Editing an antibody Fv against a metallophosphoesterase family protein

The target is a metallophosphoesterase family protein from Eubacteriales: MLPDNDHTIEIMNKTKTPIILCGHTHVQSKFINNLKCLLNPGSVGVSLFREGRTQFLILHGSKTTWSEEFVSLEYNVDDVINDMYNAKLNEHAPYWSLITETILRGGNISHGRVLSKAMELCKEKTGVCVWPDIPEEYWEQAVNEILEI

The starting Fv, numbered sequentially along each chain, is the first baseline: VH: EVQLQESGPSLVKPSQTLSLTCSVTGDSVTSRSWSWIRKFPGNKLEYMGYISSDGSTYYHPSLKSRISITRDTSKNQHYLQLSSVTTEDTATYYCANGPLEYWGEGTLVTVSA VL: DIVLTQSPATLSVTPGDSVSLSCRASQSVYRFLHWYQQKSHESPRLLIKYASMLASGIPSRFSGSGSGTDFTLSINSVETEDFGMYFCQQTQEKPRTFGGGTKLEIK

Folding the sequences together gives this model.
């Protein structure tokens, strides 16, 4: 849910609560409309454009109000990547592992873009696309197309 | 299995246009990106550019004023044109798919008066 | 342009030796670094994609490692058919560039 969007504003106007929490974009944000507040806490594990940071939100309550605190903490990216290789993620899901490592290092690629492309390619070729059962050839082709190869 | 074959002249005079054809079998020329690479004497490789599945192109900046990559879907071929050649364009020219998994045999083009 | 520096320029070995070839990038290419072999009078052959993924049909004695700016191609127990040129290539940014190559030759 993107802030400052006509669809988002429509949803906010229909909601009874003064604070709305959303996710999915992996980007910390706050948007206020008609005395209502839309908050996105970001991503704990896969923060976009925030290399080496885990993101979350703390809501502080009082008798009458809520206040938000956006938190972004550093973590050891090398340790996470080492854990991925120790768990053999690179062997079981080589292209997913490649994308994840690149994002953690601050590279300009996203799981969502690659997943959408891989599902499109798989559906075009086979007529069937069932997450998470996408053959690795479509992941490879998706990565190549996103990198403009 | 995808196969690629370069064809064209082996000798071109300076100032002329070098024209090469890549014939593709085992895949459609519109289904993926297709690349041109050249290898100079002395084992230096240069990525020249590509044509993507939708027909858009990318060219190496040093070649942009002289290079054209096109395709003919009815013949399942793509083409390299390099204008105003000099002796420095003498190289072995290869066509390949986008990620360079499948390469043609290569064709030596000599630019000489 | 991202410059890829391969070292050594020439490596002389006896069949059965294990060797490592270096590729260093002038700036981070993450894992978008690929390795090719080219024997005399042949076209290049893809060996390793994305720093460490073995390409289809390539023997397991070949392996790749590294990320960022420092990359290594390893050949465990060199065979006589392995002699030739080895090139690295980056696809992180345009123009896509190749290293200057390492010649693997018999001692």
């Amino acid at each position: 849910m993107l802030p400052d969007n006509d669809h988002t504003i429509e949803i906010m106007n229909k909601t009874k609560t003064p604070i709305i929490l959303c996710g999915h974009t992996h980007v910390q944000s706050k948007f206020i409309n008609n005395l209502k507040c839309l908050l996105n806490p970001g991503s704990v594990g896969v923060s976009l454009f925030r290399e080496g940071r885990t993101q979350f939100l703390i809501l502080h309550g009082s008798k009458t109000t809520w206040s938000e605190e956006f938190v972004s903490l550093e973590y050891n990216v090398d340790d996470v990547i080492n854990d991925m290789y120790n768990a053999k993620l690179n062997e079981h899901a080589p292209y997913w592992s490649l994308i994840t490592e690149t994002i953690l290092r601050g590279g300009n690629i996203s799981h969502g873009r690659v997943l959408s492309k891989a599902m499109e390619l798989c559906k075009e070729k086979t007529g069937v696309c069932v997450w998470p059962d996408i053959p690795e050839e479509y992941w490879e082709q998706a990565v190549n197309e996103i990198l403009e190869i | 299995e995808v196969q690629l074959q370069e064809s064209g002249p082996s000798l071109v005079k300076p100032s002329q246009t070098l024209s090469l054809t890549c014939s593709v079998t085992g895949d459609s020329v519109t289904s993926r990106s297709w690349s041109w690479i050249r290898k100079f004497p002395g084992n230096k490789l240069e990525y020249m550019g590509y044509i993507s599945s939708d027909g858009s192109t990318y060219y190496h900046p040093s070649l942009k004023s002289r290079i054209s990559i096109t395709r003919d879907t009815s013949k399942n071929q793509h083409y390299l044109q390099l204008s105003s050649v000099t002796t420095e364009d003498t190289a072995t020219y290869y066509c390949a798919n986008g990620p360079l998994e499948y390469w043609g045999e290569g064709t030596l083009v000599t630019v000489s008066a | 342009d991202i410059v890829l520096t391969q070292s050594p320029a020439t490596l002389s070995v006896t069949p059965g030796d294990s060797v490592s070839l270096s590729c260093r990038a002038s700036q981070s290419v993450y894992r978008f670094l690929h390795w090719y072999q080219q024997k005399s009078h042949e076209s290049p052959r893809l060996l390793i994609k994305y720093a460490s993924m073995l390409a289809s049909g390539i023997p397991s004695r070949f392996s790749g490692s590294g990320s960022g700016t420092d990359f290594t191609l390893s050949i465990n127990s060199v065979e006589t058919e392995d002699f030739g040129m080895y090139f690295c290539q980056q696809t992180q940014e345009k123009p896509r560039t190749f290293g200057g190559g390492t010649k693997l030759e018999i001692k």

Every structure and outcome here is a model's prediction, and none has been tested by experiment.

Assume light R31M is introduced. Is binding predicted to drop? Yes, sharply. In CDR-L1, the arginine forms a salt bridge with target E101, hydrogen bonds to target Y85 and rests against target L98. Methionine is long but lacks the charged, hydrogen-bonding tip, which probably matters here. The variant cannot be placed reliably on the target.

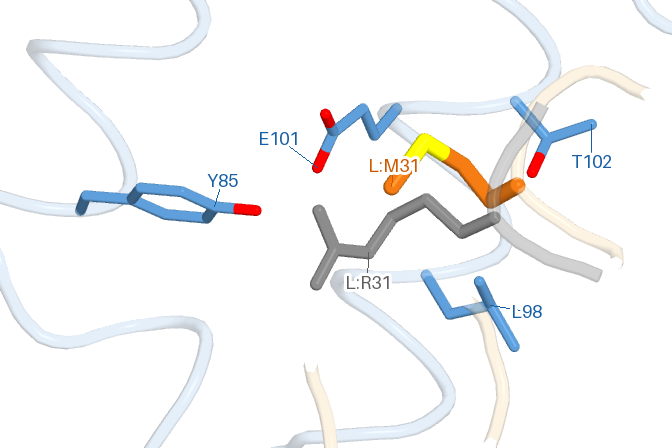
Light R31M, with the old side chain in gray, the new one in orange and target Y85, L98, E101 and T102 in blue. These views use one predicted model apiece and draw its polar contacts as dashes; the text follows the consensus of the predictions, so the two can differ.

Would light Y50F be a step backward? No, it is a predicted step forward. This CDR-L2 ring lies against target Y95, L98 and V143 both before and after the edit. Removing the hydroxyl costs a hydrogen bond to target N144, so the largely hydrophobic patch seems to value the ring more than that bond. Light F50 joins the baseline.

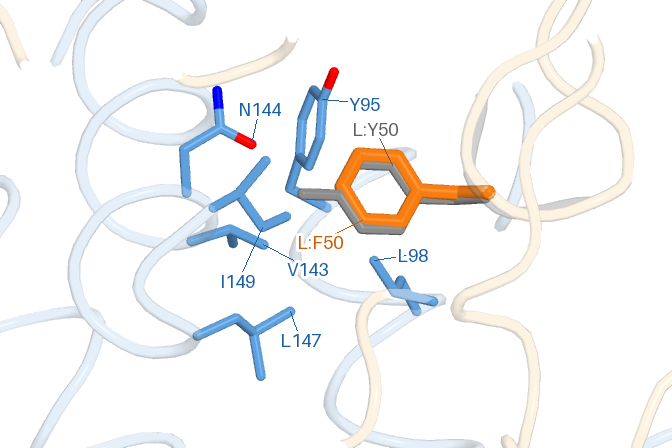
Light Y50F beside target Y95, L98, V143 and N144.

Is light R31W an upgrade? No, it is predicted to be a large downgrade. The baseline arginine touches target L98 and pairs with target E101, whereas tryptophan yields no dependable model of the complex. A bulky, neutral ring is probably a poor partner for that glutamate.

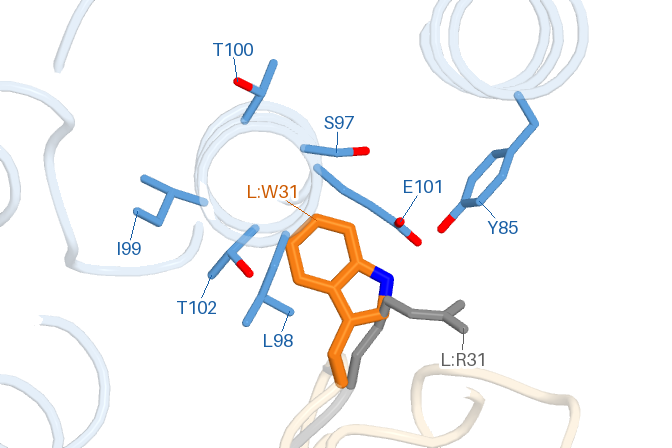
Light R31W laid onto the baseline pose, near target Y85, L98 and E101.

Suppose light R31K + light K49R + light F50Q are made together. Is binding expected to fall? Yes, steeply, and the variant's placement becomes uncertain. Both basic positions stay positive, but the edits reshape the side chains that pair with target E101 and, from framework position 49, target E140. Glutamine also replaces the ring on target Y95, L98 and V143 with a polar group. Any of these could contribute.

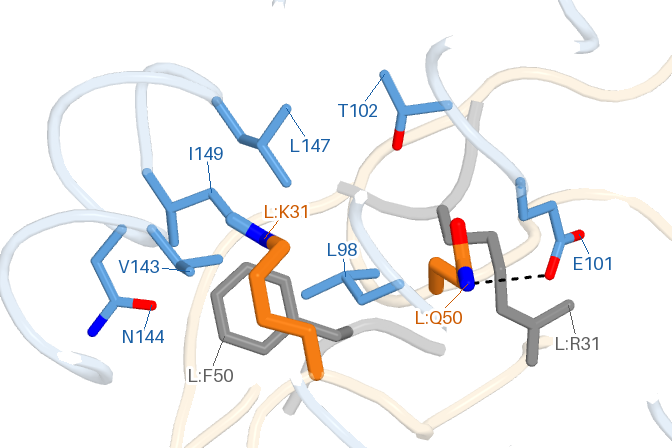
Light F50Q + light R31K with target L98, E101, V143 and N144.

Would heavy Y50R set the binder back? No, the prediction is more like standing still. In CDR-H2, the tyrosine hydrogen bonds to target E148. Arginine forms a salt bridge with that residue, bonds to its backbone and also touches target I149. These richer contacts bring no clear benefit, for reasons they do not reveal, and the baseline keeps heavy Y50.

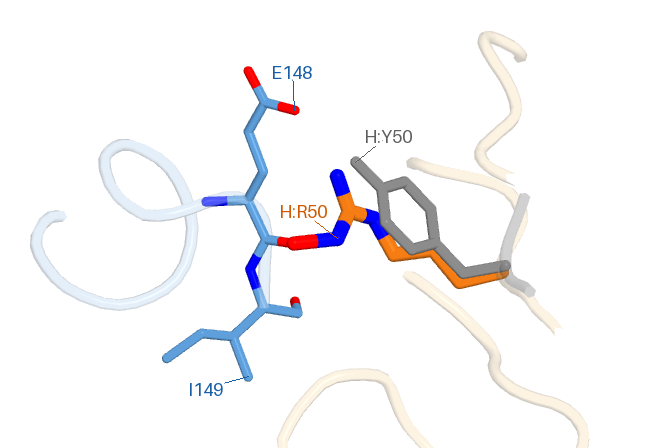
Heavy Y50R next to target E148 and I149.

Is light K94N an improvement? No, it is a major predicted downgrade. The CDR-L3 lysine lies against target E148 and forms a salt bridge with it, while the asparagine variant has no trustworthy pose. A shorter, neutral side chain plausibly lacks the reach and charge to hold this acidic end of the target.

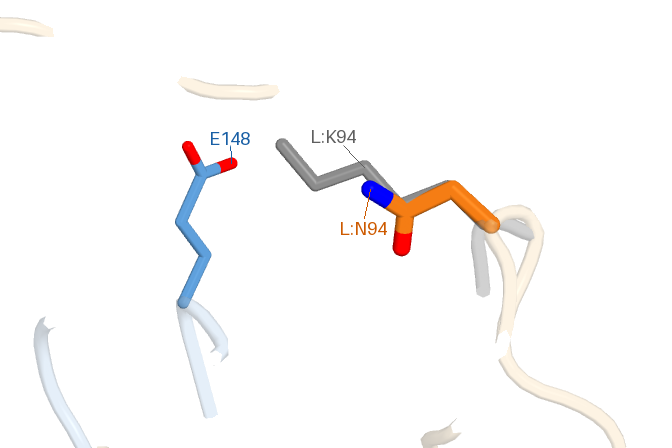
Light K94N laid onto the baseline pose, with target E148.

Assume heavy R32G + heavy P99N + light F50Y are introduced. Is binding predicted to weaken? Yes, it is. Heavy G32 grazes target Q141 and E145, where arginine has no stable contact. Heavy N99 trades proline's contact with target I149 for a hydrogen bond to target E140, and light Y50 stays on the hydrophobic patch. The Fv shifts, and light K94 loses its salt bridge as heavy D27 gains one with target K125. Undoing the helpful light Y50F edit may explain part of the loss.

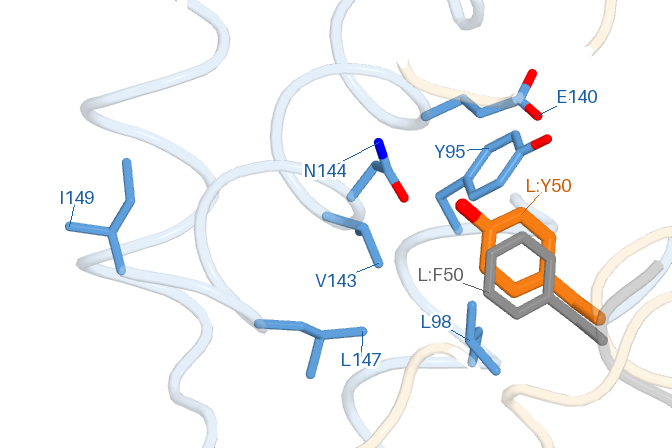
Light F50Y among target Y95, L98, E140 and V143.

Would heavy E101Q + light R31I + light F50V be a step backward? Yes, predicted binding worsens greatly, and no convincing complex emerges. Heavy E101 in CDR-H3 sits near target E140, so glutamine should ease a repulsion. However, the light edits remove both the charge that pairs with target E101 and the ring on target Y95, L98 and V143. These losses could mask any benefit from the heavy edit.

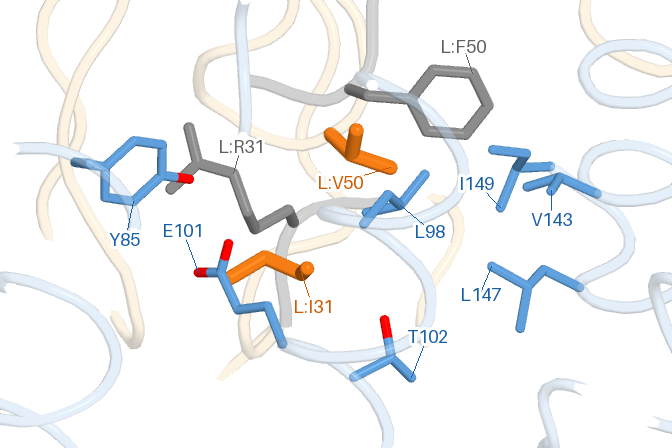
Light F50V + light R31I with target Y85, L98, E101 and V143.

Is heavy G98F + light Y30G + light F50V an upgrade? No, it is modelled as a downgrade. Heavy F98 reaches target E145, E148 and I149, where glycine only brushes the last. Light G30 gives up tyrosine's hold on target T102, R105, G106 and G107, and light V50 touches target L98 and I149 but no longer Y95 or V143. The Fv shifts, gaining heavy-chain contacts that apparently cannot repay the light chain's losses.

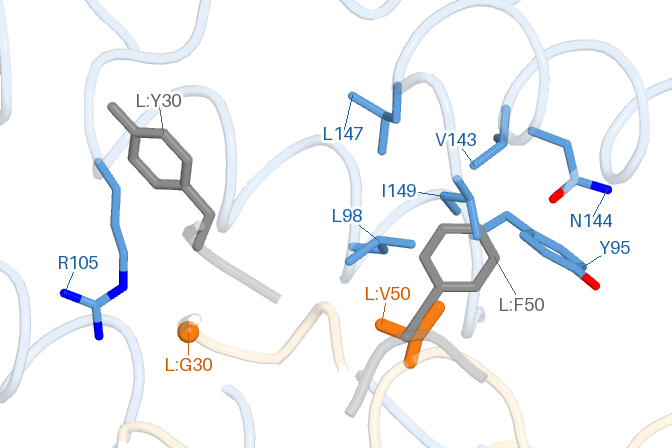
Light F50V + light Y30G with target Y95, L98, R105 and V143.

Suppose the edits are light Y30G + light F32L + light F50Y. Is binding predicted to drop? Yes, by a wide margin. Light G30 merely skims target R105. Light L32 keeps phenylalanine's contact with target L147 but loses target L98 and T102. Light Y50 regains the hydrogen bond to target N144 while leaving target Y95 and V143. Removing two CDR-L1 rings is a likely cause, though this variant cannot separate the edits.

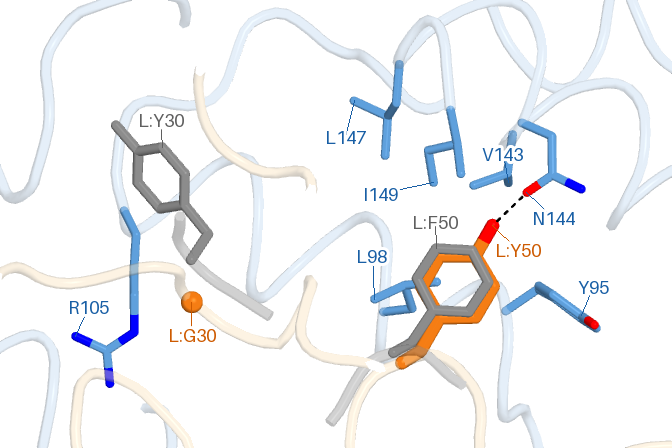
Light F50Y + light Y30G with target L98, R105, N144 and I149.

Would light Y30G alone be a step backward? Yes, computed binding is far worse. Tyrosine covers target T102, R105 and the loop residues G106 and G107, while glycine makes no lasting contact. Nearby, light F32 slips off target L98 and light F50 off target V143. The tyrosine therefore seems both to supply contact surface and to keep the other rings seated.

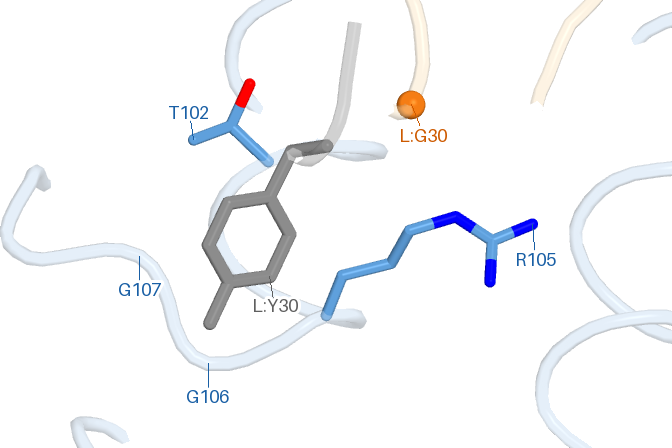
Light Y30G beside target T102, R105, G106 and G107.

Is heavy S31Y + heavy G98D + light R31K an upgrade? No, it is more of a predicted sidegrade, and the baseline stands. Heavy S31 only grazes target Q141, whereas Y31 makes a backbone hydrogen bond with it and leans on target E124 and K125. Heavy D98 brings a negative charge close to target E148. Light K31 still touches target L98 and E101 but has no salt bridge, and light K94 loses its own as the Fv shifts. Gains and losses may cancel, and arginine at light 31 is evidently replaceable in this setting.

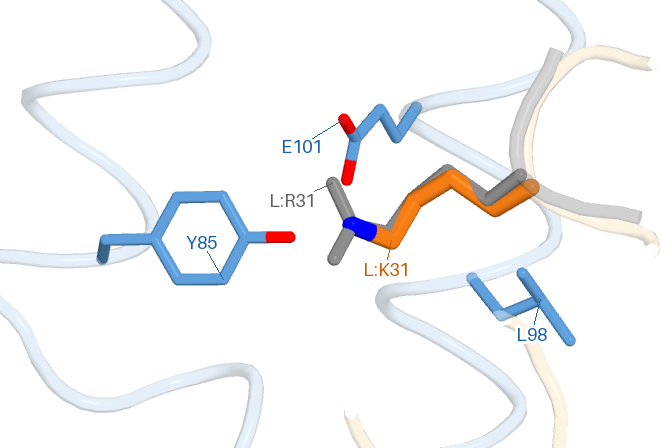
Light R31K with target Y85, L98 and E101.

Assume light F32H is introduced. Is binding expected to suffer? Yes, severely. Phenylalanine nestles against target L98, T102 and L147, while histidine makes only glancing contact with the last two. The Fv moves, and light Y30 loses most of its footing despite new heavy-chain contacts elsewhere. A smaller, more polar ring appears ill suited to this leucine-lined spot.

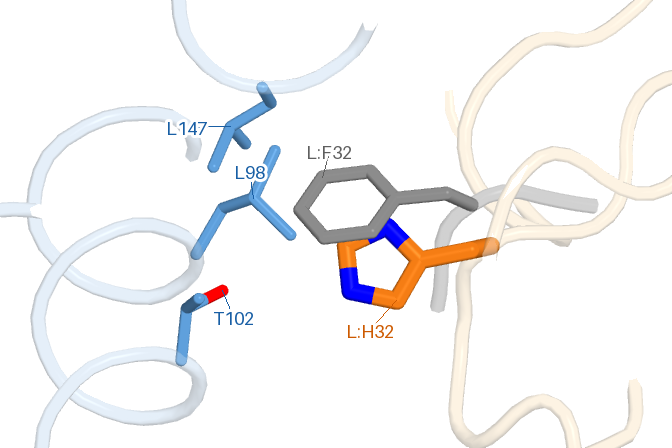
Light F32H among target L98, T102 and L147.

Would light S52N set the binder back? No, the prediction is a step forward. This CDR-L2 serine has no consistent contact with the target, but asparagine hydrogen bonds to target Y85, probably thanks to its longer reach. Light K49 also gains a hydrogen bond to target Y95. Light N52 joins light F50 in the baseline.

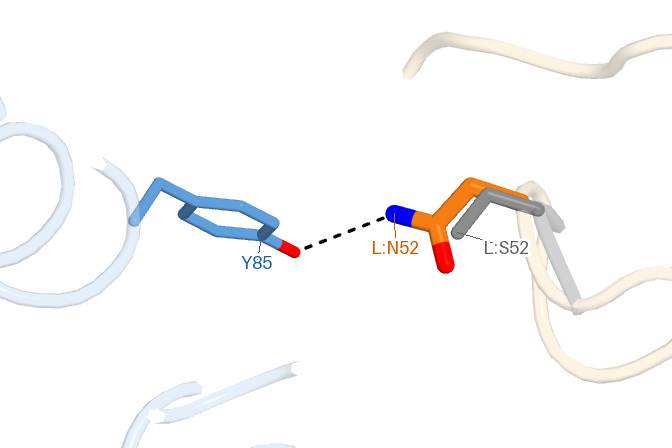
Light S52N next to target Y85.

Is heavy Y50W + heavy S53R + heavy P99L an upgrade? Yes, a predicted upgrade, and all three edits are kept. Heavy W50 rests on target E148 in place of tyrosine's hydrogen bond, while heavy S33 and S52 now bond to that glutamate. Heavy S53 has no stable contact, but R53 forms salt bridges with target E120, E124 and E145 and lies along target L121. That acidic cluster plausibly outweighs repulsion from nearby target K117. Heavy L99 keeps proline's contact with target N144 and adds target E140. The arginine is an appealing explanation, but no variant tests these edits separately.

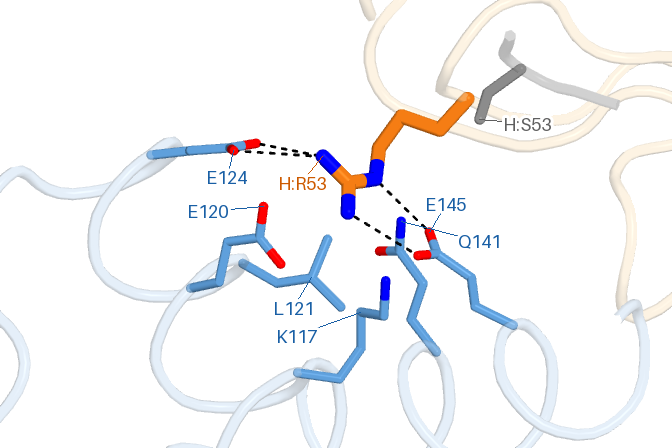
Heavy S53R with target K117, E120, L121, E124 and E145.

The best design overall carries heavy Y50W + heavy S53R + heavy P99L + light Y50F + light S52N, and is predicted to bind far better than the start: VH: EVQLQESGPSLVKPSQTLSLTCSVTGDSVTSRSWSWIRKFPGNKLEYMGWISRDGSTYYHPSLKSRISITRDTSKNQHYLQLSSVTTEDTATYYCANGLLEYWGEGTLVTVSA VL: DIVLTQSPATLSVTPGDSVSLSCRASQSVYRFLHWYQQKSHESPRLLIKFANMLASGIPSRFSGSGSGTDFTLSINSVETEDFGMYFCQQTQEKPRTFGGGTKLEIK

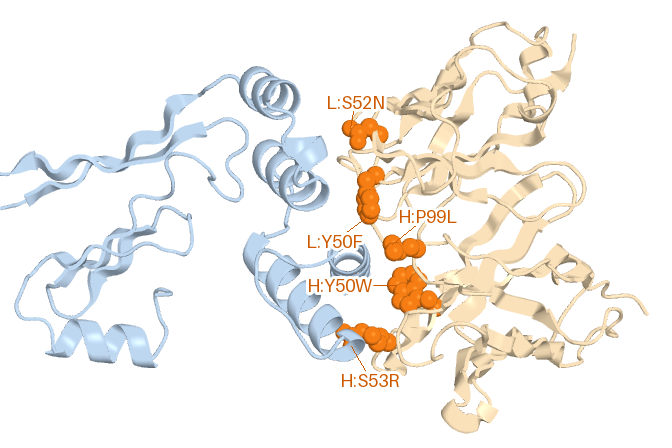
The whole final complex, with the target in pale blue, the binder in pale orange and side chains that differ from the start as orange spheres.

Against this target, the predictions favor a set of light-chain aromatic rings: Y30 over target T102 and R105 to G107, F32 against target L98, T102 and L147, and F50 on target Y95, L98 and V143. Around them, they favor polar side chains with enough reach, namely light R31 toward target E101, light N52 toward target Y85 and light K94 at the target's end. In the final model, that lysine bonds to the backbone of target E148 and I149, so its value may go beyond a salt bridge. On the heavy chain, the favored combination is a large ring at 50, arginine at 53 facing the glutamate cluster, and leucine at 99.

The predictions argue against glycine at light 30, histidine at light 32, restoring the hydroxyl at light 50, and the neutral replacements tried at light 31 and 94. Non-aromatic residues at light 50 also fare poorly, though they appear only alongside other edits. New heavy-chain contacts seem to pay off when the light-chain rings stay in place.